# Tracing a nanobody's interface with a streptococcal acetyltransferase

The target, a GNAT-family acetyltransferase from Streptococcus: MIRPARLSDCTQLVPLYADLGYPMEAAEIREILRNLLAQPDYAFLVMEEENQLLGFIVHTKLYFVERRGSYHRILALVVAKEHRHKGVATALVNAVKESAQRDGSKALALNSGINEQRRGAHAFYEQYGFEKGTFGFAYSLD

The starting nanobody: DVQLQESGGGLVQAGGSLRLSCAASGSSVSNMWLGWWRQAPGKEREFVARIDSEDFTALADSVKGRFTISIDSAENTLALQMNRLKPEDTAVYYCFADLAPRYWGQGTQVTVSS

Predicted structure:
Amino acid sequence: MIRPARLSDCTQLVPLYADLGYPMEAAEIREILRNLLAQPDYAFLVMEEENQLLGFIVHTKLYFVERRGSYHRILALVVAKEHRHKGVATALVNAVKESAQRDGSKALALNSGINEQRRGAHAFYEQYGFEKGTFGFAYSLD
Amino acid sequence: DVQLQESGGGLVQAGGSLRLSCAASGSSVSNMWLGWWRQAPGKEREFVARIDSEDFTALADSVKGRFTISIDSAENTLALQMNRLKPEDTAVYYCFADLAPRYWGQGTQVTVSS
């Protein structure tokens, strides 16, 4: 079952955040959830079966600058290592696609890292139907 | 396949109160974020309030201290208690449910006269 995340999910999210490549403690995840769940355009979805979280997807609605309309950006997608190849990632992306279609959005977009641990994610997105085409740039303000 | 039905709208004088209700069917409210948006004539929709099954709430600054949102899991309903109403609260109020995807009700009119 795919549903919105709750603050009480923070404990089960610890191993999923580690699988995403961002290990952190439940207390820190709880504060991230508190902030994100307060934002009207953010969605944090989990796939749950038998009280276990199999994966999650986070996305937000954005608006184009170069034309009228909106799209959804996928900010994170992870499936628990022990539950991979069971269609969880496809189900999570399908949920975002359906939400985007209902609000009249024109596209889904994401950035994925180019390093070696992200190669499986690149293959999944290409098989799903995403096109590669741009570089991402970041500037730290620390 | 979630369906939402709003009720409780109407005409009220400034300073008065109304209670909106939203009945959900097709899924349990315990699996959703539920809430309200509103749209005044000639304006864009504006977020009002939302709640989840663990009573985590978020309210727009314009309604904090005046509006209270609640869930009744036994009745599978959402309520918005609106106190100290102002003419600027006049709008169509839409119930929403986020399960994946988001579902909307048809809206209920609230009119606050001075």
């Amino acid at each position: 079952m795919i549903r919105p995340a709750r603050l009480s999910d923070c404990t089960q999210l610890v191993p999923l955040y580690a699988d995403l490549g961002y290990p952190m403690e439940a207390a820190e995840i709880r504060e991230i959830l508190r902030n994100l769940l307060a934002q009207p355009d953010y969605a944090f979805l989990v796939m749950e079966e038998e009280n276990q979280l199999l994966g999650f997807i986070v996305h937000t609605k954005l608006y184009f600058v170069e034309r009228r309309g909106s799209y959804h950006r996928i900010l994170a997608l992870v499936v628990a290592k022990e539950h991979r190849h069971k269609g969880v990632a496809t189900a999570l992306v399908n949920a975002v696609k359906e939400s985007a279609q209902r609000d009249g959005s024109k596209a889904l977009a994401l950035n994925s890292g180019i390093n070696e641990q992200r190669r499986g994610a690149h293959a999944f997105y290409e098989q799903y139907g995403f096109e590669k085409g741009t570089f991402g740039f970041a500037y730290s303000l620390d | 396949d979630v369906q939402l039905q709003e009720s409780g709208g109407g005409l009220v004088q400034a300073g008065g109160s109304l209670r909106l209700s939203c009945a959900a069917s097709g899924s349990s409210v315990s699996n959703m974020w539920l809430g309200w948006w509103r749209q005044a004539p000639g304006k864009e929709r504006e977020f009002v309030a939302r709640i989840d099954s663990e009573d985590f709430t978020a309210l727009a600054d314009s309604v904090k201290g005046r509006f209270t949102i609640s869930i009744d899991s036994a009745e599978n309903t959402l309520a918005l208690q609106m106190n100290r109403l102002k003419p600027e609260d006049t709008a169509v109020y839409y119930c929403f449910a986020d399960l994946a995807p988001r579902y909307w009700g048809q809206g209920t009119q609230v009119t606050v006269s001075s």

The site spanned the target's N-terminal stretch from M1 to S8, a helix and loop from R34 to D41, the strand residues Y42 and L45, and a helical face bearing A95, E98, S99 and R102. Both chains are numbered sequentially, without an antibody numbering scheme, and every substitution belongs to the binder. All structures and binding outcomes here were computed by a model, and none was measured in an experiment.

## The CDR1 and CDR3 loops

Trial 1 introduced N31Y/W33Q in CDR1. The starting design had no reliable placement on the target, so neither old residue had contacts to assign. Due to this pair, the predicted interaction was greatly reinforced, and the variant became the running best. Y31 now lay against target M1, and Q33 against target P4. An aromatic ring suits methionine's flexible, nonpolar side chain, and glutamine may have fitted beside the proline more easily than bulky tryptophan, though their separate contributions were unknown.

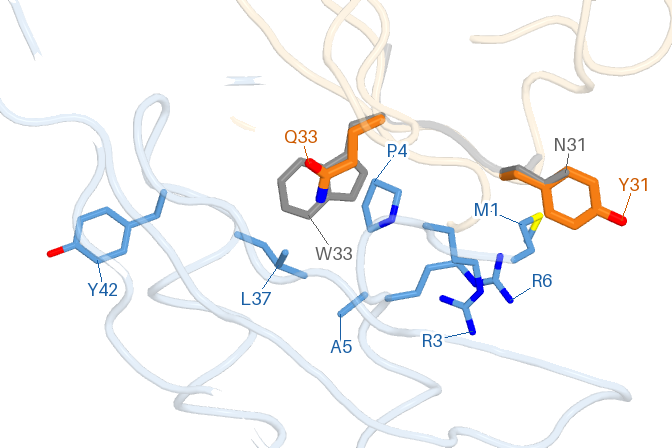
N31Y/W33Q near target M1, R3, P4 and R6, with old side chains in gray, new ones in orange and target residues in blue. The close-ups each come from a single predicted structure, whose polar contacts are dashed; only those that persist from model to model count as bonds in the text.

Trial 2 made L99E/R102K in CDR3. Binder L99 had grazed target I2, R3, P4 and L45, while binder R102 had brushed target P40, S99 and R102. The pair likely disfavored complex formation strongly, and the model no longer settled on a pose. Placing a carboxylate beside a largely nonpolar patch may have been costly, but the lysine could also have contributed.

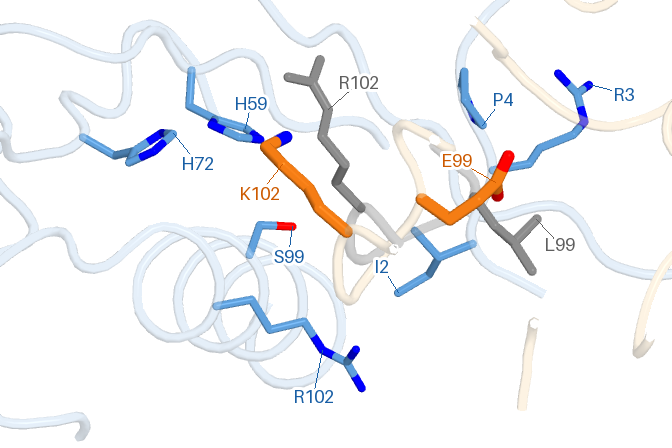
L99E/R102K overlaid on the earlier design's pose, with target I2, R3, P4, S99 and R102.

## CDR2 and the neighboring loops

Trial 3 combined the reversion Y31N with E54Q. Y31 had rested on target M1. E54, in CDR2, had packed against target R6, formed a salt bridge with it, and hydrogen-bonded to the side chain and backbone of target S8. In the prediction, the pair seemed to hurt binding badly, leaving no dependable pose. Glutamine keeps glutamate's shape but lacks its charge, so the lost salt bridge was a plausible cause, as was the lost ring.

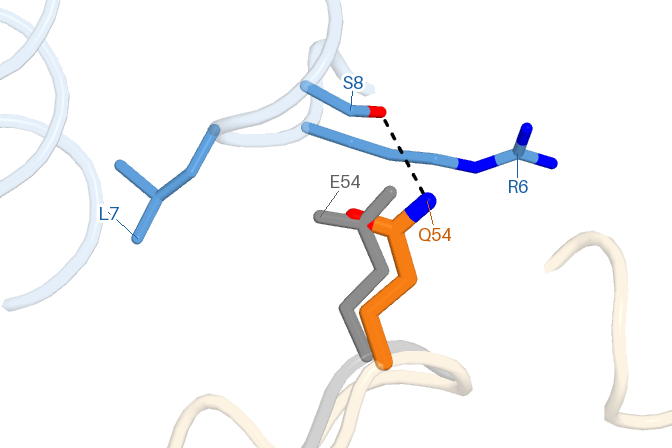
E54Q beside target R6, L7 and S8.

Trial 4 tested F56N/L99P. F56, in CDR2, had nestled against target L7, R34, L37 and A38, whereas L99 had only skimmed the target's first strand and L45. Predicted affinity went sharply down, and the binder's placement became uncertain. Asparagine is a poor match for leucines, alanine and the aliphatic stem of an arginine, and proline may also have distorted CDR3.

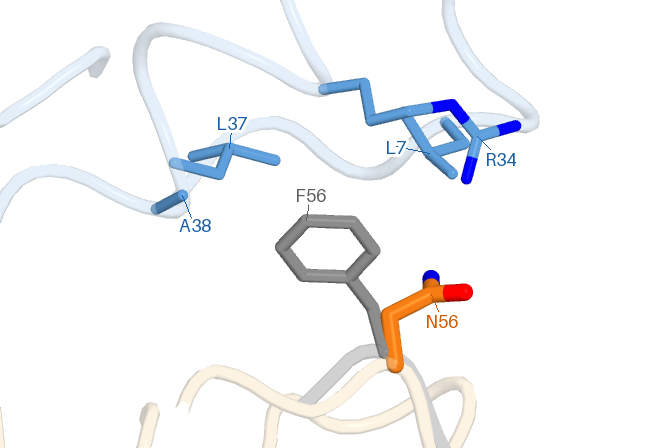
F56N among target L7, R34, L37 and A38.

Trial 5 paired Q33R with S53G. Q33 had leaned on target P4, and S53 had made slight contact with target R6. Modelled binding deteriorated severely versus the running best, with no clear pose. Arginine may have been too long or too charged for the space beside P4, while glycine may have loosened CDR2.

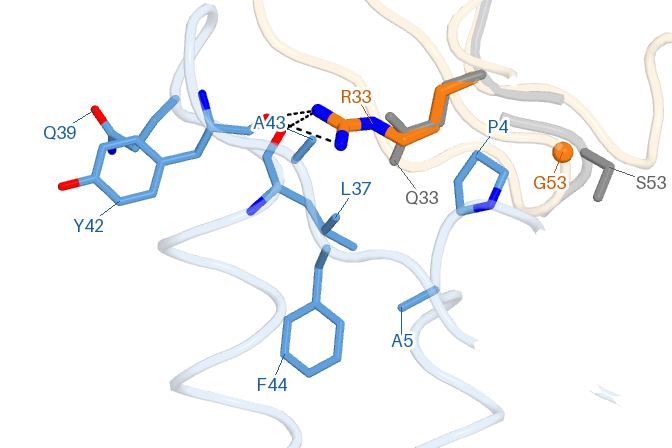
Q33R/S53G, with target P4, A5, L37, Q39 and Y42.

Trial 6 made E54G alone, removing the side chain that had engaged target R6 and S8. This was likely a major setback, and the model could not place the variant with confidence. As a single substitution, it showed that position 54 mattered in its own right, probably because glycine supplied neither the salt bridge nor the side-chain hydrogen bonds.

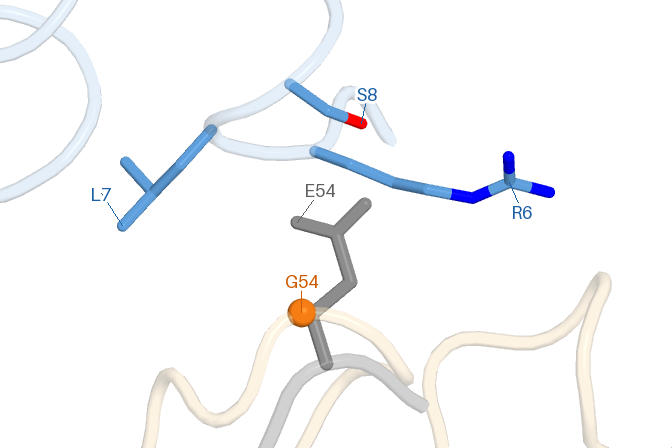
E54G beside target R6, L7 and S8.

Trial 7 brought together D52Q/F56L in CDR2. D52 had been in marginal contact with target R6, and F56 had covered the patch around target L7 and L37. With these substitutions, the predicted interaction was heavily undermined and the pose dissolved. Leucine is hydrophobic but lacks phenylalanine's broad, flat face. Alternatively, removing an acid near R6 may have been responsible.

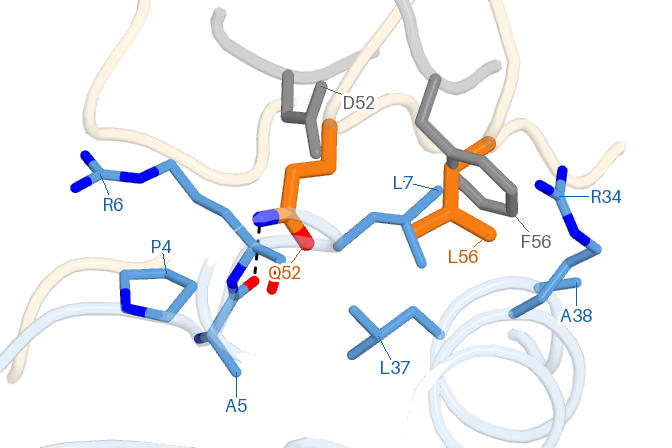
D52Q/F56L, with target R6, L7, R34, L37 and A38.

Trial 8 joined Q33R to Y103F. Q33 had sat against target P4, and Y103, in CDR3, against target R102. The pair likely worked strongly against complex formation, and no trustworthy pose emerged. Y103F removed only a hydroxyl, so suspicion fell on the arginine shared with trial 5, although Q33R was never tested alone.

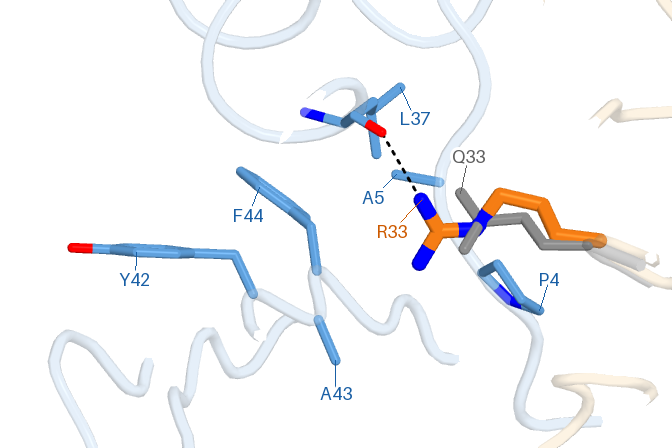
Q33R near target P4, A5, L37 and Y42.

Trial 9 made S53G/E54D, changing a light contact with target R6 and the glutamate that had spanned target R6 and S8. This seemed to hurt modelled binding greatly, and the docking became unreliable. Aspartate keeps the charge but is one methylene shorter, so it may not have reached both partners. The accompanying glycine left that explanation unproven.

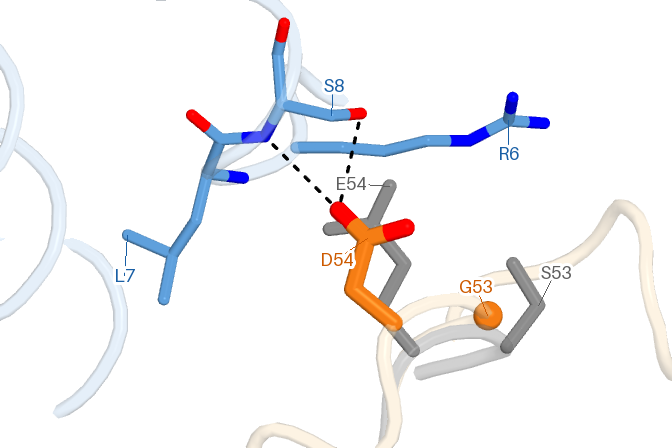
S53G/E54D beside target R6, L7 and S8.

Trial 10 tested E54K, reversing the charge of the residue that had paired with target R6 and hydrogen-bonded to target S8. Predicted affinity fell steeply, again without a settled pose. Lysine would be expected to repel the arginine and cannot accept hydrogen bonds through its side chain. Together with E54G, this suggested a need for the carboxylate, since a long side chain was not enough.

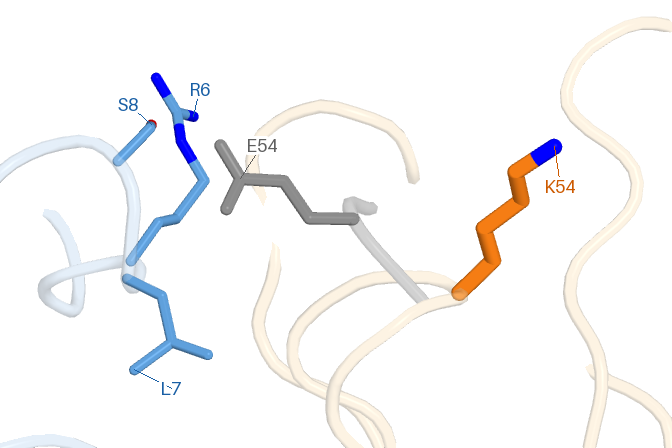
E54K overlaid on the earlier design's pose, with target R6, L7 and S8.

## Across the three loops

Trial 11 made S30K in CDR1, where S30 had formed a backbone hydrogen bond to target R6. Computed binding improved over the running best, and K30 was carried forward alongside Y31 and Q33. The same hydrogen bond persisted, as a main-chain interaction can when the side chain changes. Lysine added no new contact, so the contacts did not explain the gain.

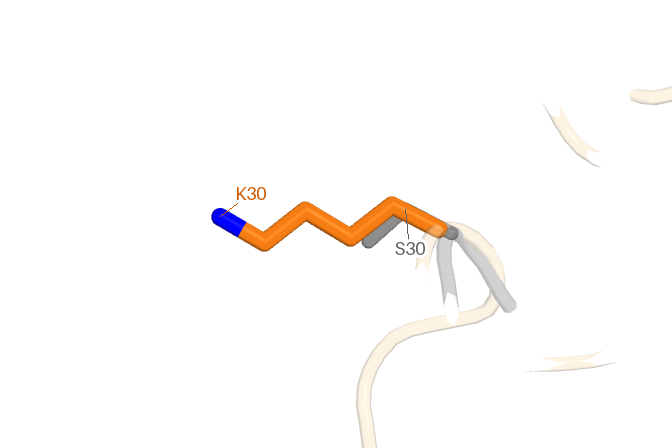
S30K, with no target residue close enough to be drawn.

Trial 12 introduced T57I/P101V. T57, in CDR2, had made no consistent contact with the target, while P101, in CDR3, had rested on target E98 and R102. The pair was likely a large improvement and became the new running best. V101 kept both contacts and added target S99, and binder A100 now packed against target I2. I57 still had no lasting target contact. Releasing proline's backbone constraint may have let CDR3 settle between the helix and the first strand, but an indirect effect of isoleucine could not be excluded.

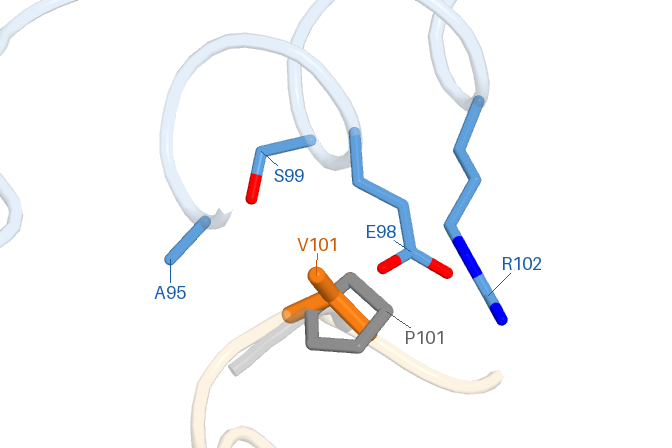
P101V against target A95, E98, S99 and R102.

Trial 13 combined E54R/Y103V. In the running best, E54 had held target R6 and S8 and also hydrogen-bonded to the backbone of target L7. Y103 had lain against target R102. Due to the pair, the predicted interaction was badly undermined, and no firm pose remained. A positive charge facing R6 echoed E54K, and valine also gave up the ring that had met the target's arginine.

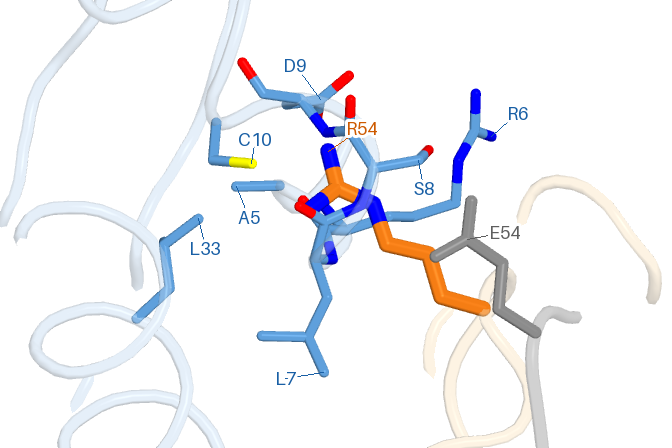
E54R overlaid on the earlier design's pose, near target R6, L7, S8 and D9.

Trial 14 made D52Q/D98Y. Binder D52 had just reached target R6, and binder D98, in CDR3, had just reached target P4. These substitutions likely disfavored complex formation by a wide margin, and the pose was lost. Such faint contacts explained little. Tyrosine may have crowded the first strand, or either aspartate may have supported its loop's shape or offered useful charge.

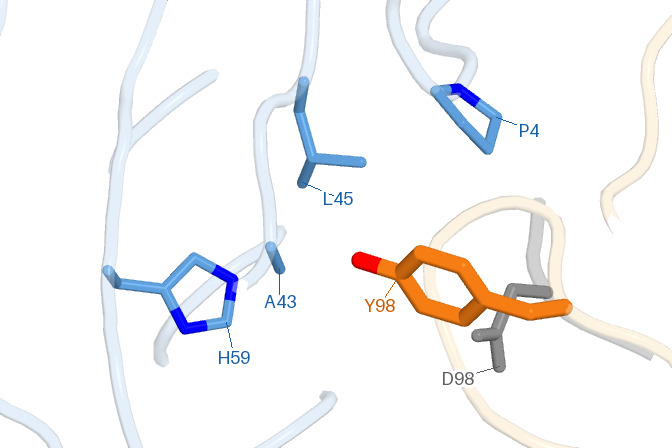
D98Y near target P4, A43, L45 and H59.

Trial 15 tested S53G alone, at the serine that had grazed target R6. It seemed to hurt predicted binding, plainly but less drastically, and was not kept. G53 had no persistent target contact, although binder L99 gained packing against target R3. Extra flexibility next to E54 may have been the cost. S53G could therefore have contributed in trials 5 and 9, though those had used an earlier design.

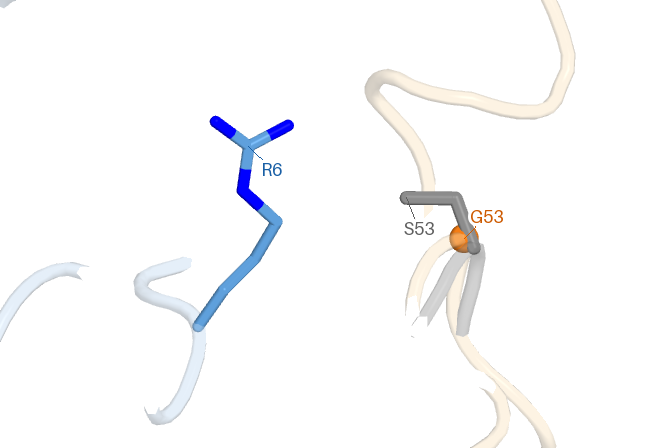
S53G beside target R6.

## The interface as a whole

The best design overall carried S30K/N31Y/W33Q/T57I/P101V: DVQLQESGGGLVQAGGSLRLSCAASGSSVKYMQLGWWRQAPGKEREFVARIDSEDFIALADSVKGRFTISIDSAENTLALQMNRLKPEDTAVYYCFADLAVRYWGQGTQVTVSS

It had a confidently modelled interface and was predicted to bind far better than the start.

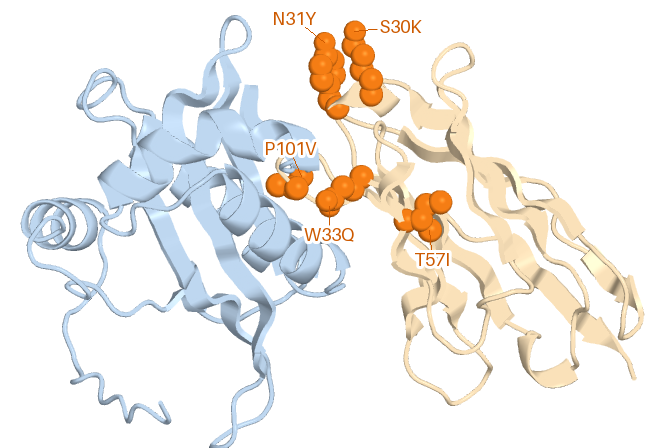
The whole final complex, with the target in pale blue, the binder in pale orange and the side chains that differ from the start as orange spheres.

The predictions favored, most clearly, a glutamate at binder position 54, reaching target R6, S8 and the backbone of L7. Beside it, they favored serine over glycine at 53 and, on evidence from paired substitutions, phenylalanine at 56 against target L7, R34, L37 and A38. Binder R50 hydrogen-bonded to the backbone of target L37 and framework F47 rested on target P40, but neither was varied.

In CDR1, the favored combination was lysine at 30 with its backbone bond to target R6, tyrosine at 31 on target M1, and glutamine at 33 on target P4. In CDR3, it was compact nonpolar residues, with A100 on target I2 and V101 on the helix at target E98, S99 and R102, followed by Y103 against that same arginine. I57 accompanied V101 without a demonstrated role of its own.

The predictions argued most directly against glycine or a positive charge at 54, and against glycine at 53. Less certainly, because these substitutions came only in pairs, they discouraged glutamine or aspartate at 54, arginine at 33, a smaller side chain at 56, and replacing binder D52, D98, L99, R102 or Y103.